The target is the molybdopterin synthase sulfur carrier subunit from unclassified Candidatus Bathyarchaeota.

Target sequence: MRIKVLYLGLVRNKTGKKEESCEMADGSSLSDLLKRVAETYGGSLKGLFRAEMESRLDPTFIVTVNGVLKDPSKGEAVPLADGDTVALMTLISGG

Starting minibinder sequence: DREHLEAAARLLFSIFQNGLPRSVARDDLEFFGFSARKRDEVVRELTRLFRAGELTPRRAFRVVRRIAAQ

Modelled complex:
């Protein structure tokens, strides 16, 4: 299935992309997508995806699925479907 | 929706604090459903506050909420 990923704010700056398409296995969850993004952009997003992507997400990170806010720490319970749009944004301030 | 408005305001505050272009703020407001006129007005108000050294998360939220309600 194809998922459109939107990168907002600082995430857009760090990935160098406004959006991209991700091909995911049918039955993938939001956590599966977030893990793939973290693996792809880990170096560019180190401060945003640190230990939280491996155990729990930093509360400064906001995720939506089709415009609906989701708790990324519960992303395993959020199924994705073909054509879904996932938006990632961060509230990190500083330097 | 208050939760979405809060998310928008916090995102915009982060954009200003990290020195990102105003166009990023304008583009990102489209995601939250703001019309072109409302996006321009939000960015203008937040820019004014930022340049005056007065931009805070609370003030950003008040601006976003006020303009969204118009």
């Amino acid at each position: 299935m194809r998922i459109k990923v939107l990168y907002l704010g600082l995430v857009r700056n760090k990935t160098g992309k406004k959006e991209e398409s991700c091909e995911m296995a049918d039955g993938s969850s939001l956590s599966d997508l977030l893990k793939r993004v973290a693996e792809t952009y880990g170096g560019s997003l180190k401060g945003l995806f640190r230990a939280e992507m491996e155990s729990r997400l930093d509360p400064t990170f906001i995720v939506t699925v089709n415009g609906v806010l989701k708790d990324p720490s519960k992303g395993e319970a959020v199924p994705l479907a073909d054509g879904d749009t996932v938006a990632l944004m961060t509230l990190i301030s500083g330097g | 929706d208050r939760e979405h408005l809060e998310a928008a305001a916090r995102l915009l505050f982060s954009i200003f604090q990290n020195g990102l272009p105003r166009s990023v703020a304008r583009d990102d407001l489209e995601f939250f459903g703001f019309s072109a006129r409302k996006r321009d007005e939000v960015v203008r108000e937040l820019t004014r506050l930022f340049r005056a050294g007065e931009l805070t998360p609370r003030r950003a939220f008040r601006v976003v909420r006020r303009i969204a309600a118009q």

Every structure and every change in binding described here is a computational prediction, not a measurement.

The first step is S14Y, in the binder's first helix, where serine hydrogen-bonds to the backbone of target I92. The predicted effect on affinity is strongly detrimental. The variant cannot be placed reliably on the target, perhaps because tyrosine is too large to sit so near its backbone. The starting design remains the parent, the best design so far and the basis for the next substitution.

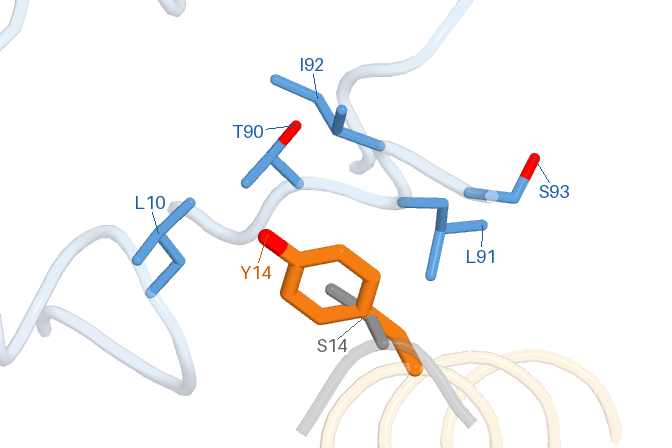
S14Y near target L91, I92 and S93, with the old side chain gray, the new one orange and target residues blue. The close-ups each come from a single predicted structure, whose polar contacts are dashed; the description keeps to bonds found in a majority of the models.

Consider N18Y with L20S. Binder N18, in the first helix, rests against target L10, while L20, in the following loop, touches target G9 and N13. Relative to the parent, predicted affinity is sharply lowered. No dependable bound structure emerges, and either added bulk at 18 or lost hydrophobic surface at 20 could be responsible.

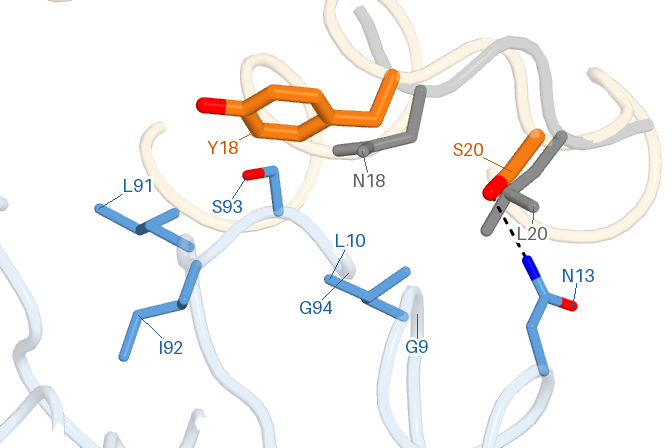
N18Y and L20S, with target G9, L10, N13 and I92.

Next is H4F, replacing a first-helix histidine that touches target L69 and hydrogen-bonds to the backbone of G67. According to the prediction, the binder is no better or worse at holding the target. Phenylalanine only grazes those residues, and binder N18 and F31 lose contact with target L10 and M89, respectively. The hydrogen bond seems to matter little, and the parent stays.

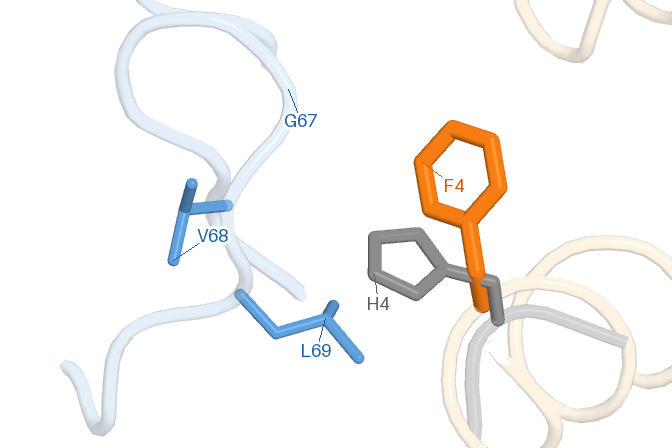
H4F beside target G67, V68 and L69.

L20E changes only the loop leucine that lies against target G9 and N13. It makes predicted binding much weaker, leaving the binder's placement uncertain. Since the variant carrying serine here also fared badly, the position may need a nonpolar side chain.

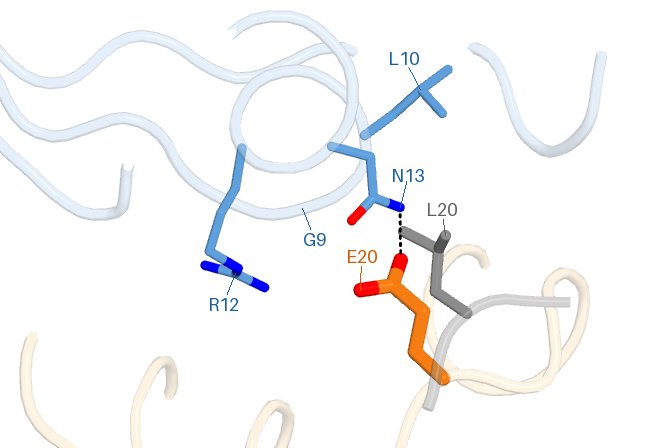
L20E near target G9, L10, R12 and N13.

Q17E and V24N come together. Binder Q17, in the first helix, skims target G94, and V24, in the second, just reaches target G9 and R12. The expected effect on affinity is detrimental. Without a trustworthy model of the complex, neither substitution can be singled out, and both are dropped.

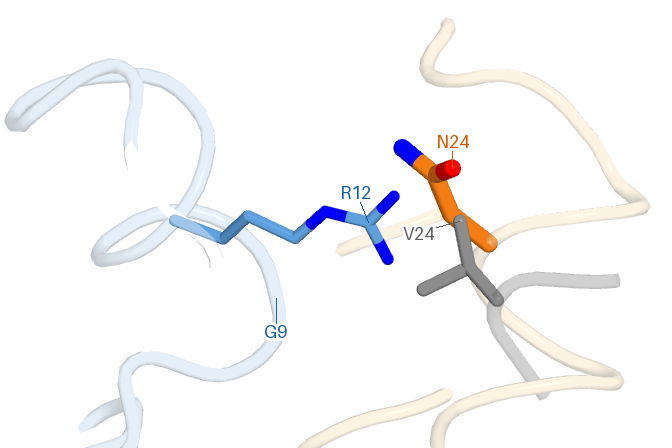
V24N with target G9 and R12.

Consider V24Y, at the same valine with its faint contact to target G9 and R12. Relative to the parent, predicted affinity is raised. Tyrosine lies against target R12 and N13, probably covering surface that valine is too short to fill. Binder D27 also gains a salt bridge to target K18, and binder L20 shifts from target G9 to L10, while binder N18 and F31 let go of target L10 and M89. This variant becomes the parent.

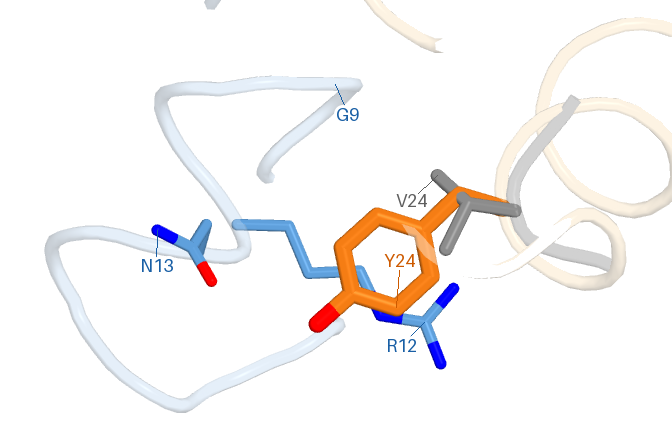
V24Y with target G9, R12 and N13.

Y24Q then replaces the ring resting on target R12 and N13. According to the prediction, the binder becomes worse at holding the target. Glutamine still touches R12 and hydrogen-bonds to N13 and the G9 backbone, but binder D27 loses target K18. New hydrogen bonds need not be a gain, since polar groups give up water to form them, and here broad aromatic packing appears more valuable. Y24 stays.

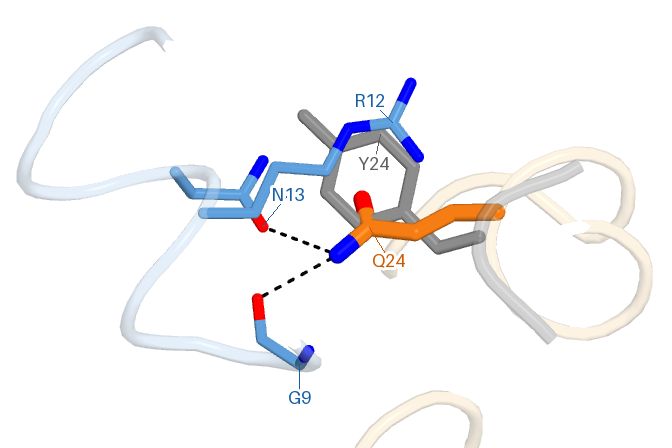
Y24Q beside target G9, R12 and N13.

D27I, in the second helix, replaces the aspartate that forms salt bridges with target R12 and K18. It makes computed binding much weaker. No convincing bound arrangement is found, plausibly because isoleucine offers nothing to these positive charges.

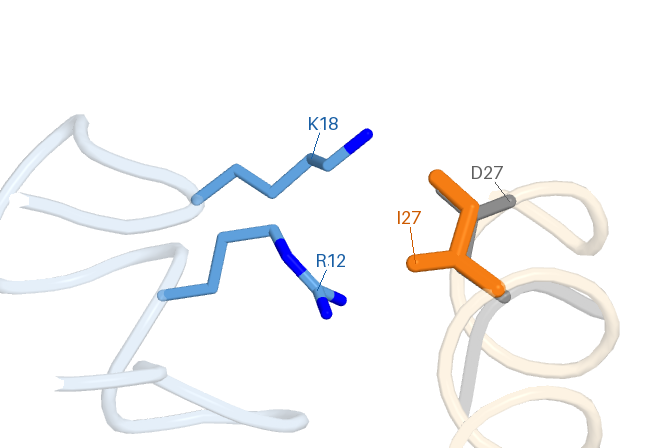
D27I near target R12 and K18.

The next step pairs L11M with F31W. Binder L11, in the first helix, touches target L8 and M89, while F31, in the second, sits on the target's strands at L6, L8, T64 and A87. The predicted effect on affinity is strongly detrimental. Tryptophan keeps those partners and adds target G67 and M89, but methionine leaves L8 and M89 for G9. The larger ring may disturb the fit, or the leucine's packing may be missed; the pair does not tell us which.

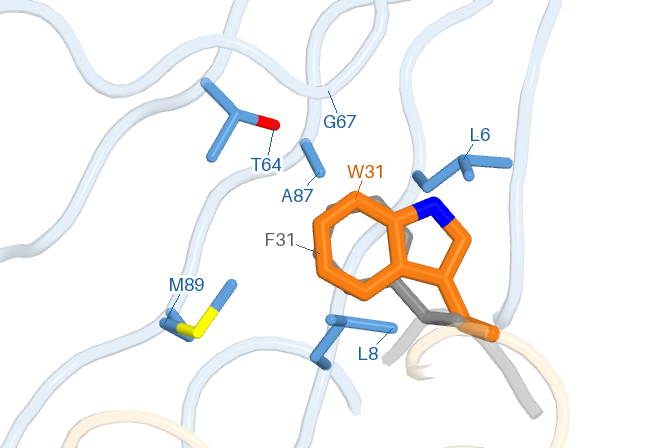
F31W among target L6, L8, T64, G67, A87 and M89.

Consider F13V with Q17H, both in the first helix, where the old residues only brush target S93 and G94, respectively. Relative to the parent, modelled affinity is raised. Histidine settles against S93, valine remains peripheral, and binder N18 regains target L10. The histidine contact is a plausible cause, although neither substitution is tested alone. Both are carried forward.

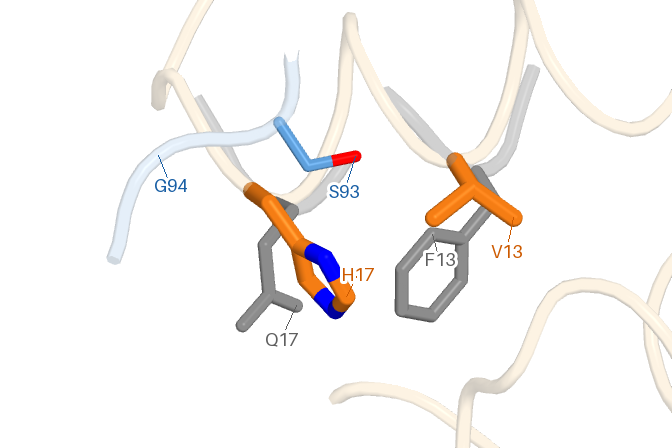
Q17H and F13V near target S93 and G94.

V13A with D27P alters the valine skimming target S93 and the aspartate paired with target R12 and K18. According to the prediction, the binder is far worse at holding the target, and its bound position is unresolved. Proline removes the charge and tends to break helices, making it the likelier culprit, though alanine may contribute.

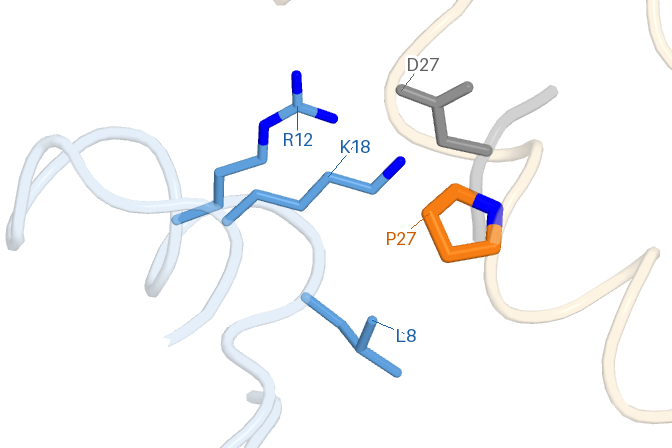
D27P laid onto the parent's pose, with target L8, R12 and K18.

D27Q exchanges that same partner of target R12 and K18 for a neutral amide. It makes predicted binding weaker. Glutamine hydrogen-bonds to R12, but the salt bridges are gone. Alongside the larger loss with isoleucine, this suggests that polarity does part of the job and negative charge does it better. D27 is retained.

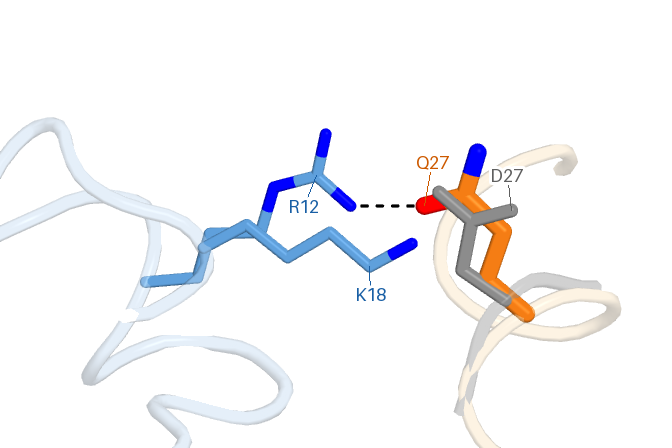
D27Q with target R12 and K18.

A7I enlarges a first-helix alanine that scarcely reaches target I62. The predicted effect on affinity is strongly beneficial. Isoleucine meets target L69, although binder F32 loses contact with target M89. The branched side chain probably buries hydrophobic surface that alanine leaves uncovered, and this variant becomes the parent.

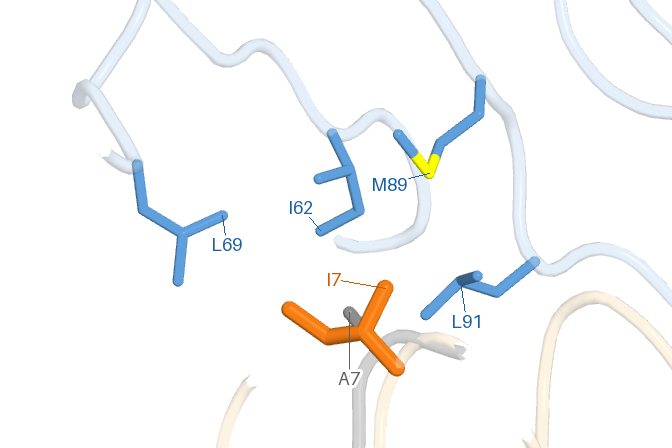
A7I among target I62, L69, M89 and L91.

Consider S14M. In this parent, the serine touches target L91 as well as hydrogen-bonding to the I92 backbone. Predicted affinity is lowered. Methionine contacts target L10, L91 and I92, but the hydrogen bond disappears, as does one that binder N18 now makes to the same residue's backbone. Together with S14Y, this points to a site suited to a small polar side chain.

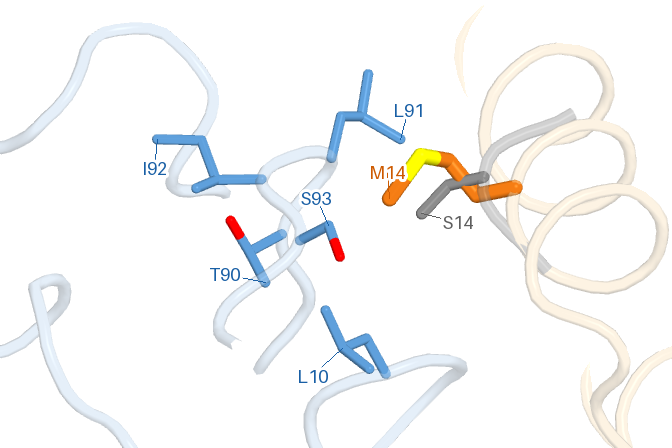
S14M near target L10, L91 and I92.

N18F with F31N replaces the asparagine bonded to the target's I92 backbone and the ring covering target L6, L8, T64, A87 and M89. According to the prediction, the binder holds the target less well. Binder F18 rests on target L10 and I92, while N31 reaches only target L8. Binder F32 recovers target M89, but S14 and L20 lose their packing against target L91 and L10. Uncovering the strands is a likely cost, though it cannot be separated from the change at 18. The parent stands.

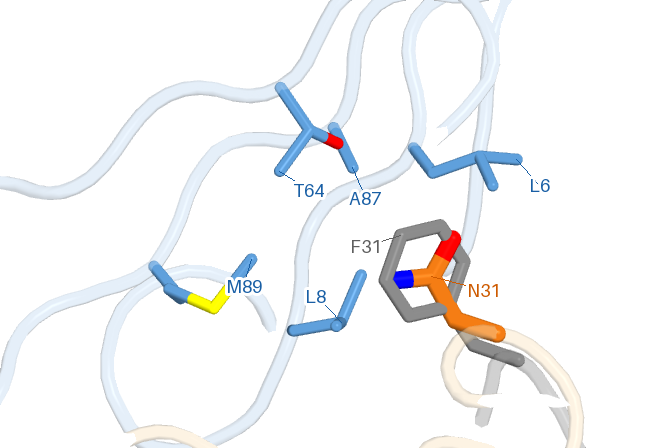
F31N with target L6, L8, T64, A87 and M89.

E3V changes a glutamate near the start of the first helix that leans on target L69. It makes predicted binding essentially no different. Valine hardly reaches L69, suggesting that this contact contributes little, and the substitution is not kept.

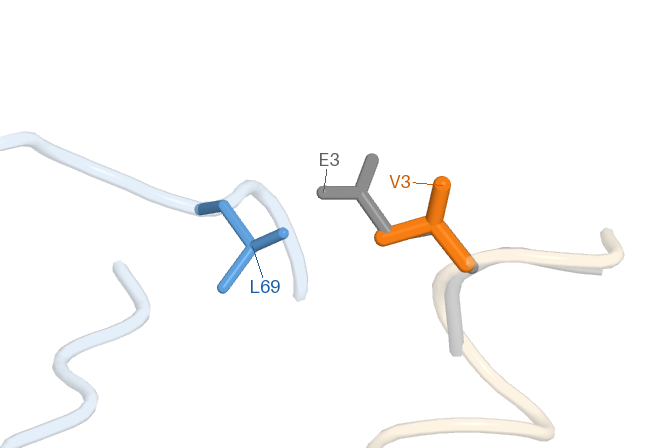
E3V beside target L69.

D28M replaces a second-helix aspartate that touches target L8 and hydrogen-bonds to the G9 backbone. The expected effect on affinity is strongly detrimental. There is no reliable complex to inspect, but methionine is a poor hydrogen-bond acceptor, and that bond may help position the helix.

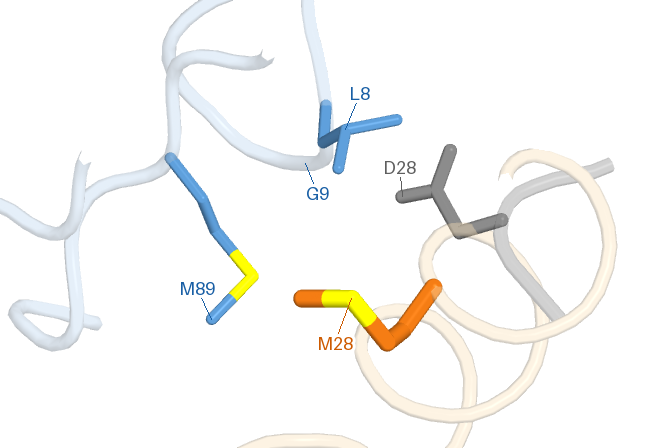
D28M near target L8, G9 and M89.

Consider H4F again, now in a parent whose histidine bonds to the target's G67 backbone without resting on L69. Predicted affinity is neither appreciably raised nor lowered. Phenylalanine makes only glancing contact with G67, again suggesting a dispensable hydrogen bond. The parent keeps H4.

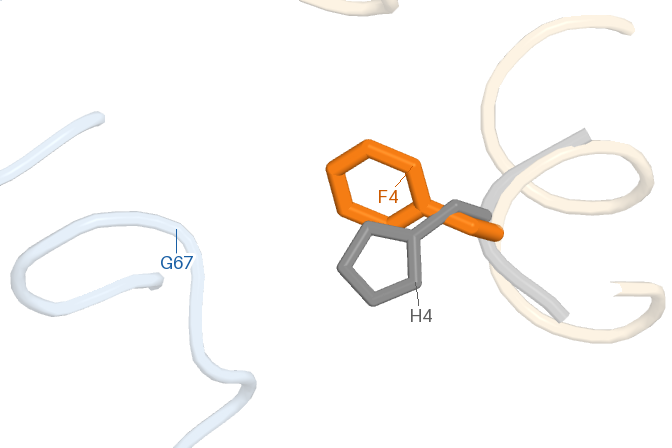
H4F with target G67.

The best design overall carries A7I, F13V, Q17H and V24Y. It is predicted to bind far better than the start, and its interface is modelled with confidence.

Final sequence: DREHLEIAARLLVSIFHNGLPRSYARDDLEFFGFSARKRDEVVRELTRLFRAGELTPRRAFRVVRRIAAQ

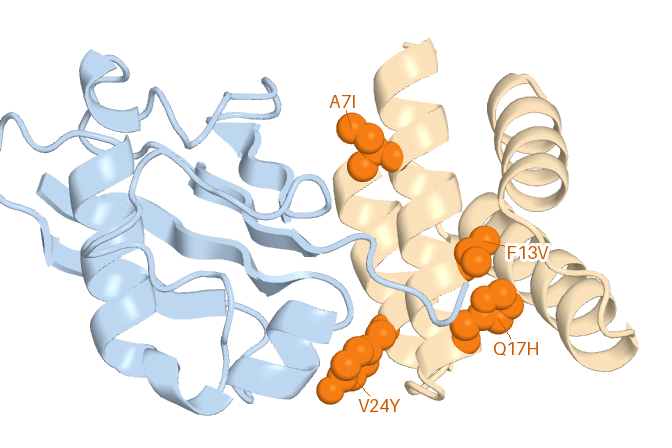
The final complex, with the target pale blue, the binder pale orange and side chains that differ from the start as orange spheres.

Against this target, the predictions favor hydrophobic cover for the strands: isoleucine at binder position 7 against target L69 and, on the less direct evidence of paired substitutions, leucine at 11 and phenylalanine at 31 around target L8 and M89. Along the target's helix, they favor nonpolar leucine at binder position 20 and an aromatic tyrosine at 24, with a negative charge at 27 to meet target R12 and K18. Short polar side chains, serine at 14 and aspartate at 28, suit the target backbone at I92 and G9. Valine at 13 and histidine at 17 are favored as a pair, while positions 3 and 4 seem tolerant of the substitutions tried. The changes to avoid, by these predictions, are bulk at 14, a polar or acidic residue at 20, an amide in place of the ring at 24, and loss of the aspartate at either 27 or 28.